Redesigning a minibinder against ribosomal protein bL21

The target is bL21, a protein of the large subunit of the bacterial ribosome. Its binding site combines strands, which carry hydrophobic side chains beside polar and charged ones, with a neighbouring stretch of loop.

Target sequence: MLAVIATGGKQYLVKNGEVLKIEKLEVVAGDKVNFDKVLLMADDDGSNAKVGTPYLDGVKVEANVVRQGKNRTLRVEKFKRKVRYHKVHGQRQRFTEVKFA

Starting binder, a helical protein of 94 residues: SEEDEAMVRRMIEAGAAAVAEMKRRGLESEEAAMAVMREHLRPFKRSKSELVTILLRYLRKYQKRLPPEVVNQGVDEIMFHVREAQAEEAAANQ

Computed backbone of the complex, before any changes:
């Protein structure tokens, strides 16, 4: 099963058994979460895709919370291109790491 | 394949250009937005199901290494192709 879920203003392509970092949720490690904003479901090879309008009704994607954390900022990528004076605060993005059932 | 991966990158760029044009024109109707997207993606002449499969495989392989906005654009293009296929099927059944 492949699915596209929407959470935290972002969209994620997910697969059973996959571990993925997503926008922070107010949960603790070991919690079970259900994502009910599912935009697309497909077979593992991408076939038989079904698309919601905007979300598939009666479809939920389940995951288990692995941990909470913070990423390194992405400022290094931007500074490679043009400006040393680009205003950057070392803002660490918070995330929730989950494992999809 | 290297050819498929290069094509996906071009498709994502074309879709981003379509989104930029939709914003410049202030398009709010779904049909008008779909028409703009269709025009920008016209050069990619594979079947709809094939394009969806290739996009899903690419995103599946590279999602963790791509900027989130690139992943989101790829997902939007997947959904565009699926909706187009659904519309063609519905019209054929009338």
């Amino acid at each position: 099963m492949l699915a596209v879920i929407a959470t935290g203003g972002k969209q994620y392509l997910v697969k059973n058994g996959e571990v993925l970092k997503i926008e922070k949720l107010e949960v603790v490690a070991g919690d079970k979460v259900n994502f009910d904003k599912v935009l697309l479901m497909a077979d593992d090879d991408g076939s038989n895709a079904k698309v919601g309008t905007p979300y598939l009704d009666g479809v939920k994607v389940e995951a288990n919370v692995v941990r909470q954390g913070k990423n390194r900022t992405l400022r290094v990528e931007k500074f490679k291109r043009k400006v040393r004076y680009h205003k950057v605060h070392g803002q660490r993005q918070r995330f929730t790491e989950v494992k999809f059932a | 394949s290297e050819e498929d991966e290069a094509m996906v990158r071009r498709m994502i760029e074309a879709g981003a250009a379509a989104v930029a044009e939709m914003k410049r024109r202030g398009l709010e109707s779904e049909e008008a937005a779909m028409a703009v997207m269709r025009e920008h993606l016209r050069p990619f002449k594979r079947s709809k199901s094939e394009l969806v499969t290739i996009l899903l495989r690419y995103l599946r392989k590279y999602q963790k290494r791509l900027p989130p906005e690139v992943v989101n654009q790829g997902v939007d293009e997947i959904m565009f192709h699926v909706r187009e296929a659904q519309a063609e099927e519905a019209a054929a059944n009338q």

All structures and changes in binding described here come from computation, not experiment. Each step alters the running best, initially the starting binder, and is judged against it. Swapped residues always belong to the binder, and the residues they touch belong to the target.

The binder begins by presenting helices 3 and 4. On helix 3, Leu56, Leu59 and Gln63 gather around the target's Leu13, while Arg60 lies against Leu2 and the like-charged Lys15. On helix 4, Val75 rests on the target's Val4 and Gln11, and Met79, Val82 and Arg83 surround its Val51.

The first step is Val19Leu/Asn72Asp/Gln73Ile/Glu77Met. Only Asn72, on helix 4, reaches the target, grazing Gln11. The resulting complex is likely no different in strength from that of the running best, which is retained. Asp72 brushes Lys10 and Gln11 and the other positions stay clear, so the interface probably changes too little to matter.

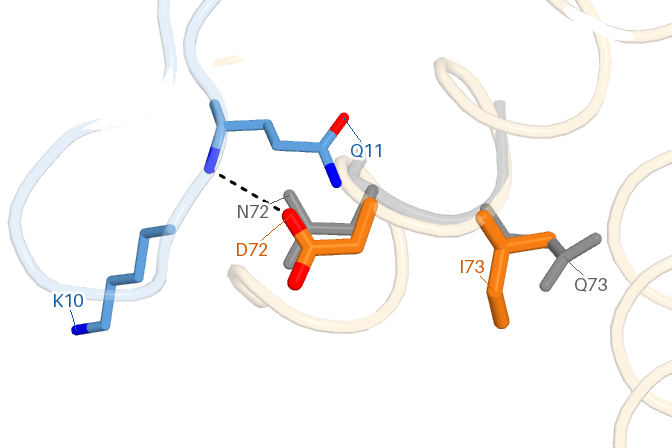
Asn72Asp and Gln73Ile near the target's Lys10 and Gln11, with old side chains gray, new ones orange and target residues blue. Throughout, dashed lines are the polar contacts of just the one model drawn; the text counts only contacts that most of the models share.

Next comes Glu30Asp/Ser49Ala/Ile78Thr. Ile78 on helix 4 lightly touches Leu40, whereas the other two make no lasting contact. The predicted effect on binding is an improvement, and all three swaps are carried forward. None of the new residues holds the target, and Arg60 loses its packing on Lys15 while Lys64 loses a hydrogen bond to the backbone of the target's Val19. The contacts do not explain the gain, although alanine generally suits a helix better than serine does.

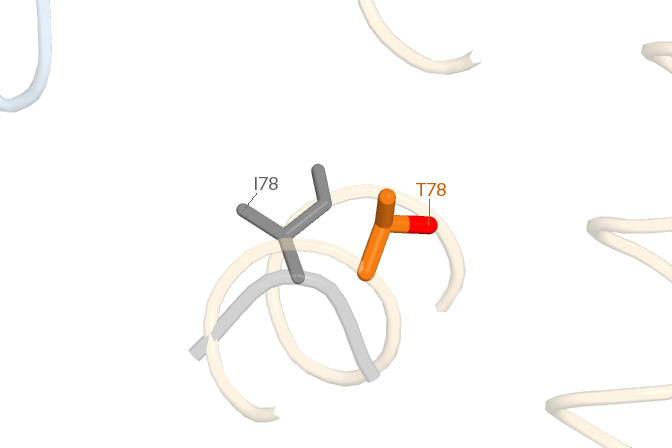
Ile78Thr, with no target residue near enough to draw.

In Leu59Glu/Lys64Asp/Val82Leu/Gln86Asn, both binding helices change. Leu59 lies on Leu13, Lys64 skims Glu18 and Leu20, and Val82 and Gln86 rest on Val51. The set is predicted to weaken the interaction greatly and is discarded. No reliable binding arrangement emerges. Plausibly, one carboxylate is unwelcome against a leucine and the other is repelled by Glu18, but the helix 4 swaps may contribute too.

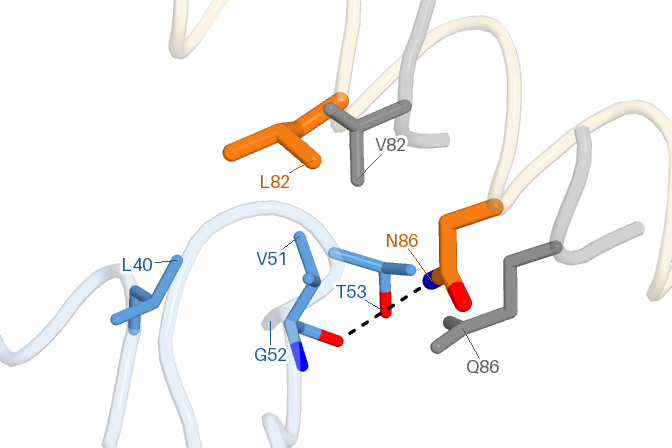
Gln86Asn and Val82Leu beside the target's Leu40, Val51, Gly52 and Thr53.

The following step, Leu56Met/Pro68Leu/Val82Ile, alters hydrophobic residues that rest on Gly46, Lys10 and Val51, respectively. Predicted affinity is compromised, so the running best stands. The binder shifts, with Met56 also reaching Leu2 and Leu13, Leu68 adding Gly9, and Ile82 remaining on Val51. Touching more residues need not mean fitting better, and the larger side chains may nudge the helices out of place.

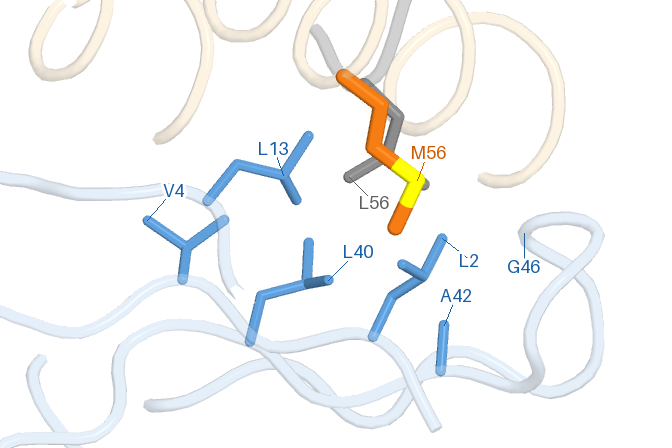
Leu56Met among the target's Leu2, Val4, Leu13, Leu40, Ala42 and Gly46.

Pro68Glu/Met79Asp places two acids on helix 4, where Pro68 meets Lys10 and Met79 meets Leu39. This binder is predicted to underperform the running best by a wide margin and is dropped. Its position on the target becomes uncertain. A likely cause is aspartate at 79, which would have to shed water against a hydrophobic surface, though the loss of the proline cannot be separated from it.

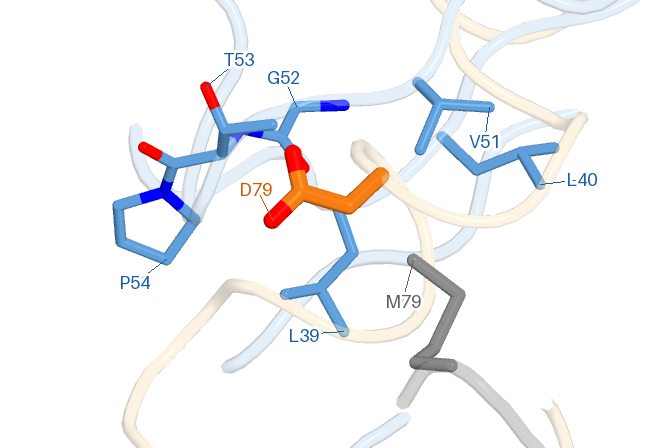
Met79Asp overlaid on the earlier complex, near the target's Leu39, Leu40 and Val51.

Lys48Arg/Leu55Gln changes helix 3, where Lys48 grazes Ala49 and Val51 and Leu55 has no regular partner. The complex is likely about as tight as before, and the swaps are not kept. Neither new side chain engages the target. The binder's Thr53 gains packing and a backbone hydrogen bond at Gly46, and Leu56 reaches Leu40, yet these additions bring no evident benefit.

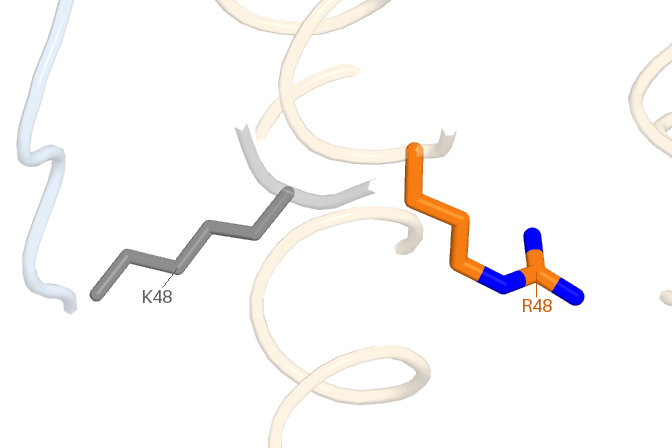
Lys48Arg, with no target residue within drawing range.

Val8Thr/Val52Ala/Asn72Arg/His81Tyr involves two interface residues. Val52 on helix 3 sits against Leu40 and Ala49, and Asn72, in the running best, lies on Lys10 and hydrogen bonds to the backbone of Gly9 and Gln11. The computed effect is a large reduction in binding, and the set is rejected. The binder moves, leaving Ala52 grazing Gln11 and Arg72 grazing Ser47. Alanine may be too small to cover the hydrophobic patch, and arginine may be too long and positive to sit beside Lys10.

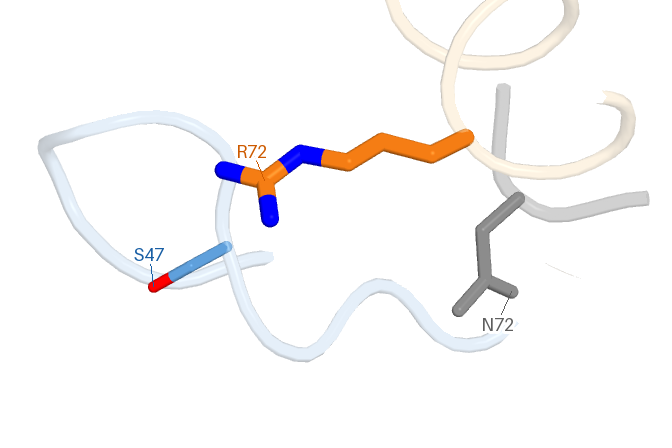
Asn72Arg and the target's Ser47, with the old binder overlaid on the new complex.

Val52Pro/Leu59Phe returns to helix 3, replacing the valine on Leu40 and Ala49 and the leucine on Leu13. The pair is expected to weaken the interaction severely and is set aside. The model finds no dependable placement. Proline lacks the amide hydrogen needed within a helix and may distort it, while phenylalanine may crowd Leu13.

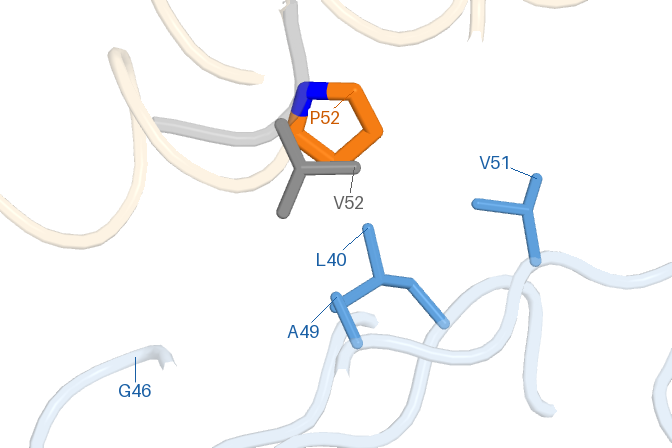
Val52Pro near the target's Leu40, Gly46, Ala49 and Val51.

In Leu56Glu/Arg60Ala/Pro68Glu, the outgoing Leu56 rests on Gly46, Arg60 hydrogen bonds to the backbone of Asp44, and Pro68 lies on Lys10. Predicted affinity is badly compromised, leaving the running best in place. No bound arrangement is convincing. Glu56 would bring charge into hydrophobic surroundings near the target's acidic loop, and Ala60 cannot supply the side-chain hydrogen bond, so either could be responsible.

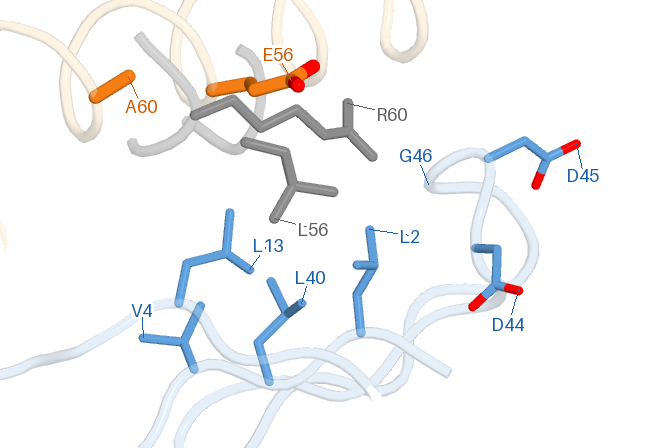
Leu56Glu and Arg60Ala overlaid on the earlier complex, near the target's Leu2, Leu13, Asp44 and Gly46.

Glu28Leu/Asp30Glu/Lys45Ala changes two loop residues and one on helix 2, none in steady contact with the target. The variant is predicted to fall far short of the running best and is not retained. It has no well-defined position on the target. The contacts offer no explanation, although an effect on the binder's own fold is possible.

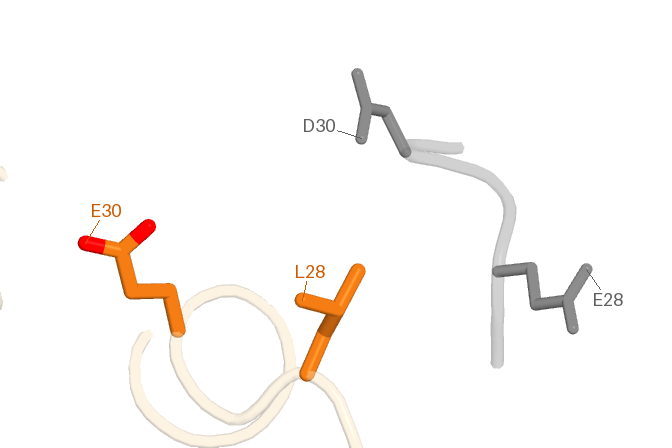
Glu28Leu and Asp30Glu overlaid on the earlier complex, with no target residue close enough to show.

The next set is Glu13Lys/Ala33Lys/Asn72Asp/Gly74Leu. Only Asn72 touches the target, through its packing on Lys10 and its bonds to the backbone of Gly9 and Gln11. The complex is likely tighter, and this variant becomes the running best. Asp72 merely brushes Gln11, but Arg60 now forms a salt bridge with the target's Glu18. That bridge may help, as may replacing a flexible glycine in helix 4 with leucine. No single swap can be credited, and Asn72Asp also appeared in the neutral first step.

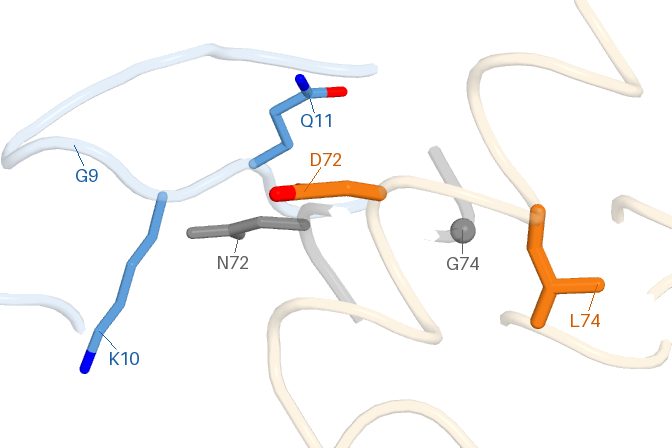
Asn72Asp and Gly74Leu near the target's Gly9, Lys10 and Gln11.

Leu59Asn/Arg60Glu/Val71Ile follows. Leu59 and Val71 now lightly touch Leu13 and Gln11, respectively, while Arg60 stretches across Leu2, Leu13 and Lys15 and pairs with Glu18. The predicted effect is a steep reduction in binding, and the swaps are discarded. No trustworthy complex forms in the model. Reversing the charge at 60 would turn attraction to Glu18 into repulsion, which is the most obvious suspect.

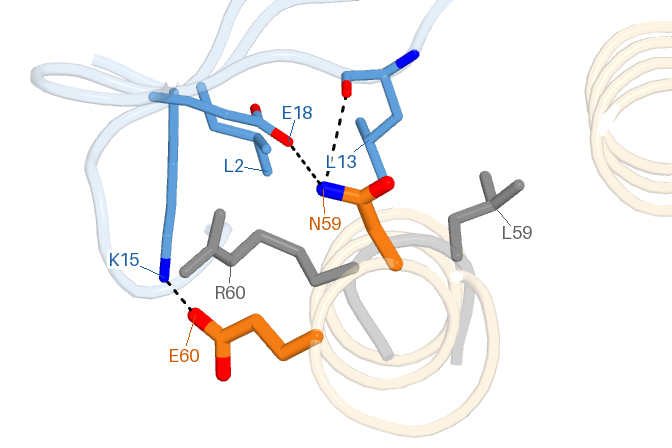
Arg60Glu and Leu59Asn beside the target's Leu2, Leu13, Lys15 and Glu18.

Gln73Ile/Asp76Ser alters two helix 4 residues with no lasting target contact. The pair is predicted to strengthen the interaction and joins the running best. Neither new residue engages the target, so any benefit is presumably indirect. Gln73Ile was also in the neutral first step, but with different companions, so this does not single out Asp76Ser.

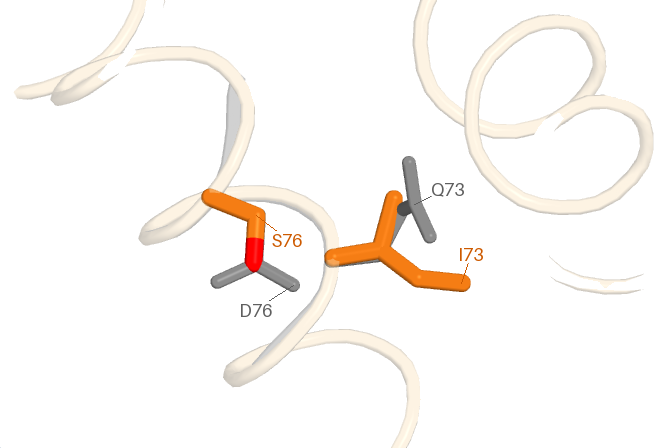
Asp76Ser and Gln73Ile, with no target residue near enough to appear.

In Met22Ile/Asp72Arg, the methionine on helix 1 is clear of the target and the aspartate grazes Gln11. Predicted affinity is heavily compromised, and the pair is dropped. The binder adopts a different orientation, with Arg72 bonding to the backbone of Asp45 and lying on Gly46 and Ser47. Both variants with arginine at 72 thus bring it to this loop, suggesting that it fits poorly in its original place.

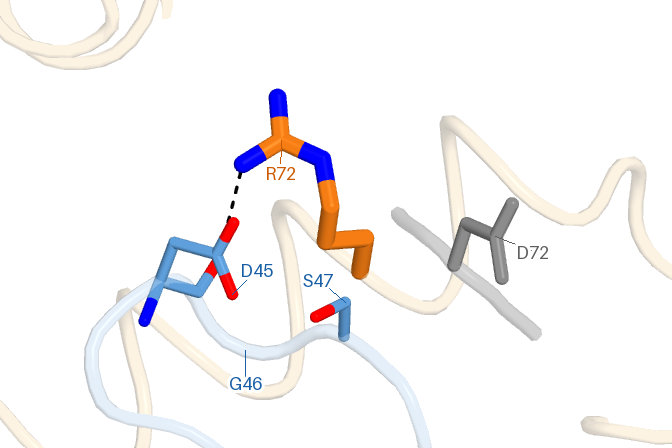
Asp72Arg near the target's Asp45, Gly46 and Ser47, with the old binder overlaid on the new complex.

Pro68Tyr/Asp72Gln/Thr78Trp enlarges three helix 4 residues. Pro68 rests on Lys10, while Asp72 and Thr78 skim Gln11 and Leu40. This binder is expected to perform far below the running best, which stands. Its placement is unresolved, perhaps because two aromatic rings add more bulk than the interface can accommodate.

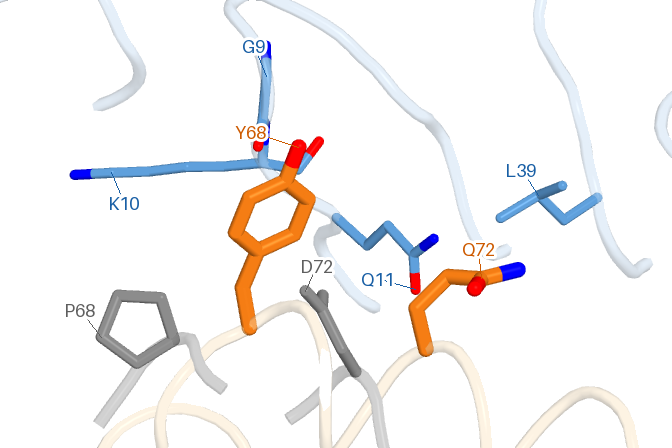
Pro68Tyr and Asp72Gln overlaid on the earlier complex, near the target's Gly9, Lys10, Gln11 and Leu39.

Arg60Lys/Lys64Met/Gln86Leu replaces the arginine paired with Glu18, a lysine brushing Val19 and Leu20, and a glutamine brushing Ala49 and Lys50. The complex is likely much looser, and the set is rejected. No credible binding geometry is found. Lysine keeps the charge at 60 but lacks arginine's flat, multiply bonding end group, so charge alone may not suffice. The two new hydrophobic residues could also be at fault.

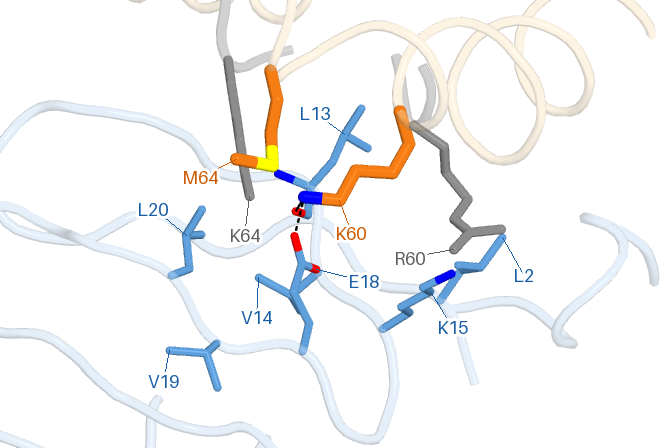
Arg60Lys and Lys64Met near the target's Leu2, Leu13, Lys15, Glu18, Val19 and Leu20.

In Gln63Trp/Pro68Leu, the glutamine on helix 3 lies against Tyr12 and Leu13 and hydrogen bonds to the Leu13 backbone, while the proline rests on Lys10. The computed effect is a large reduction in binding, so neither swap is kept. The binder has no assured position. Leu68 still permitted a defined, if less favorable, complex earlier, which points toward tryptophan being too bulky to reproduce the glutamine's bond.

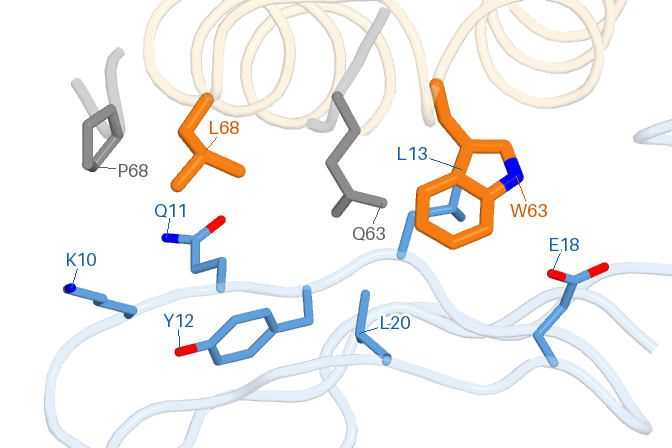
Gln63Trp and Pro68Leu near the target's Lys10, Gln11, Tyr12 and Leu13.

Leu59Ala/Arg60Asn/Gln63Met/Lys64Leu rewrites the face of helix 3 that covers Leu13, pairs with Glu18 and grazes Val19 and Leu20. It is predicted to weaken the interaction sharply and is discarded. The model cannot place it reliably. Asparagine cannot make the salt bridge and methionine cannot make the backbone hydrogen bond, so two polar anchors probably disappear together.

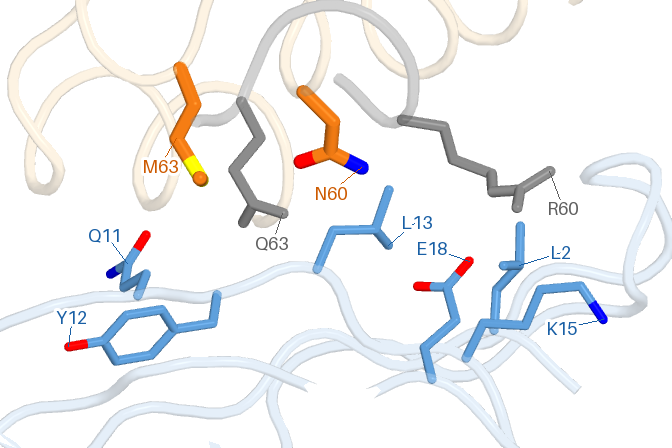
Arg60Asn and Gln63Met overlaid on the earlier complex, near the target's Tyr12, Leu13, Lys15 and Glu18.

Arg60Leu/Gln63Leu/Val75Thr/Arg83Gln changes the same two anchors, along with Val75, which lies on Val4 and Gln11, and Arg83, which rests on Val51 and bonds to the Gly52 backbone. Predicted affinity is severely compromised, and the running best is retained. Again no dependable complex emerges. The leucines offer packing without polar bonds, and threonine brings a hydroxyl to a hydrophobic contact, so several losses may combine.

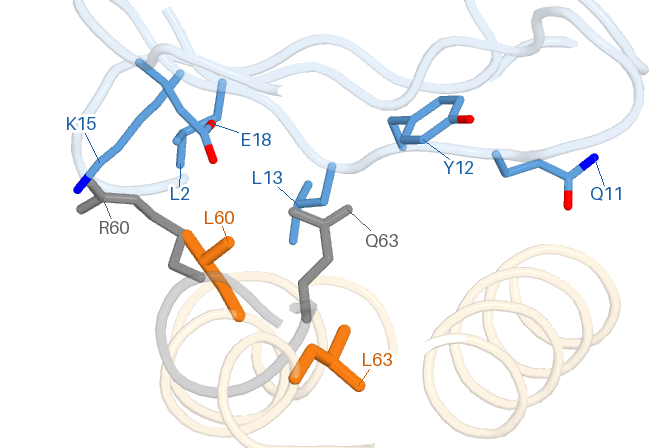
Arg60Leu and Gln63Leu beside the target's Leu2, Tyr12, Leu13, Lys15 and Glu18.

The best design overall therefore carries Glu13Lys/Glu30Asp/Ala33Lys/Ser49Ala/Asn72Asp/Gln73Ile/Gly74Leu/Asp76Ser/Ile78Thr. It is predicted to bind far better than the starting binder, with a confidently modelled interface.

Final sequence: SEEDEAMVRRMIKAGAAAVAEMKRRGLESDEAKMAVMREHLRPFKRSKAELVTILLRYLRKYQKRLPPEVVDILVSETMFHVREAQAEEAAANQ

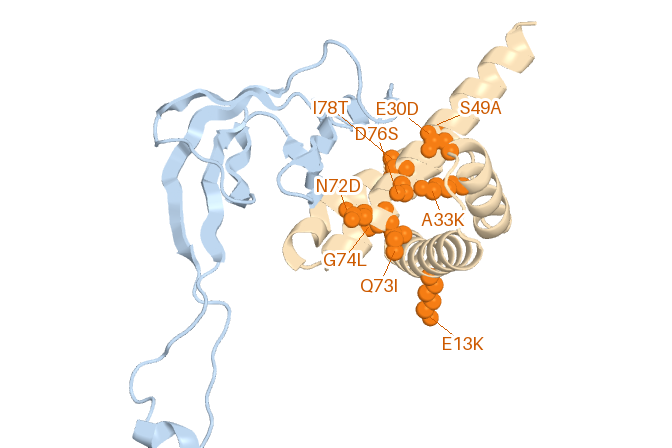
The final complex, with the target pale blue, the binder pale orange and side chains that differ from the start as orange spheres.

For this target, the predictions favor moderately sized hydrophobic side chains secured by a few well-placed polar bonds. On binder helix 3, leucine at 56 covers the target's Leu13, Leu40 and Gly46, arginine at 60 crosses Leu2, Leu13 and Lys15 to pair with Glu18, and glutamine at 63 bonds to the Leu13 backbone. On helix 4, proline at 68 meets Lys10, valine at 75 meets Val4 and Gln11, methionine at 79 and valine at 82 flank Val51, and arginine at 83 bonds to the Gly52 backbone.

Because the swaps came in groups, these preferences are inferences. The predictions argue against acids at binder positions 56, 59, 60 and 79, bulky aromatics at 59, 63, 68 and 78, proline at 52, arginine at 72, and any tested replacement of Arg60, Gln63 or Pro68. They favor keeping the main contact residues and varying those around and behind them, where every retained swap lies, while recognizing that even positions clear of the target can cost predicted binding.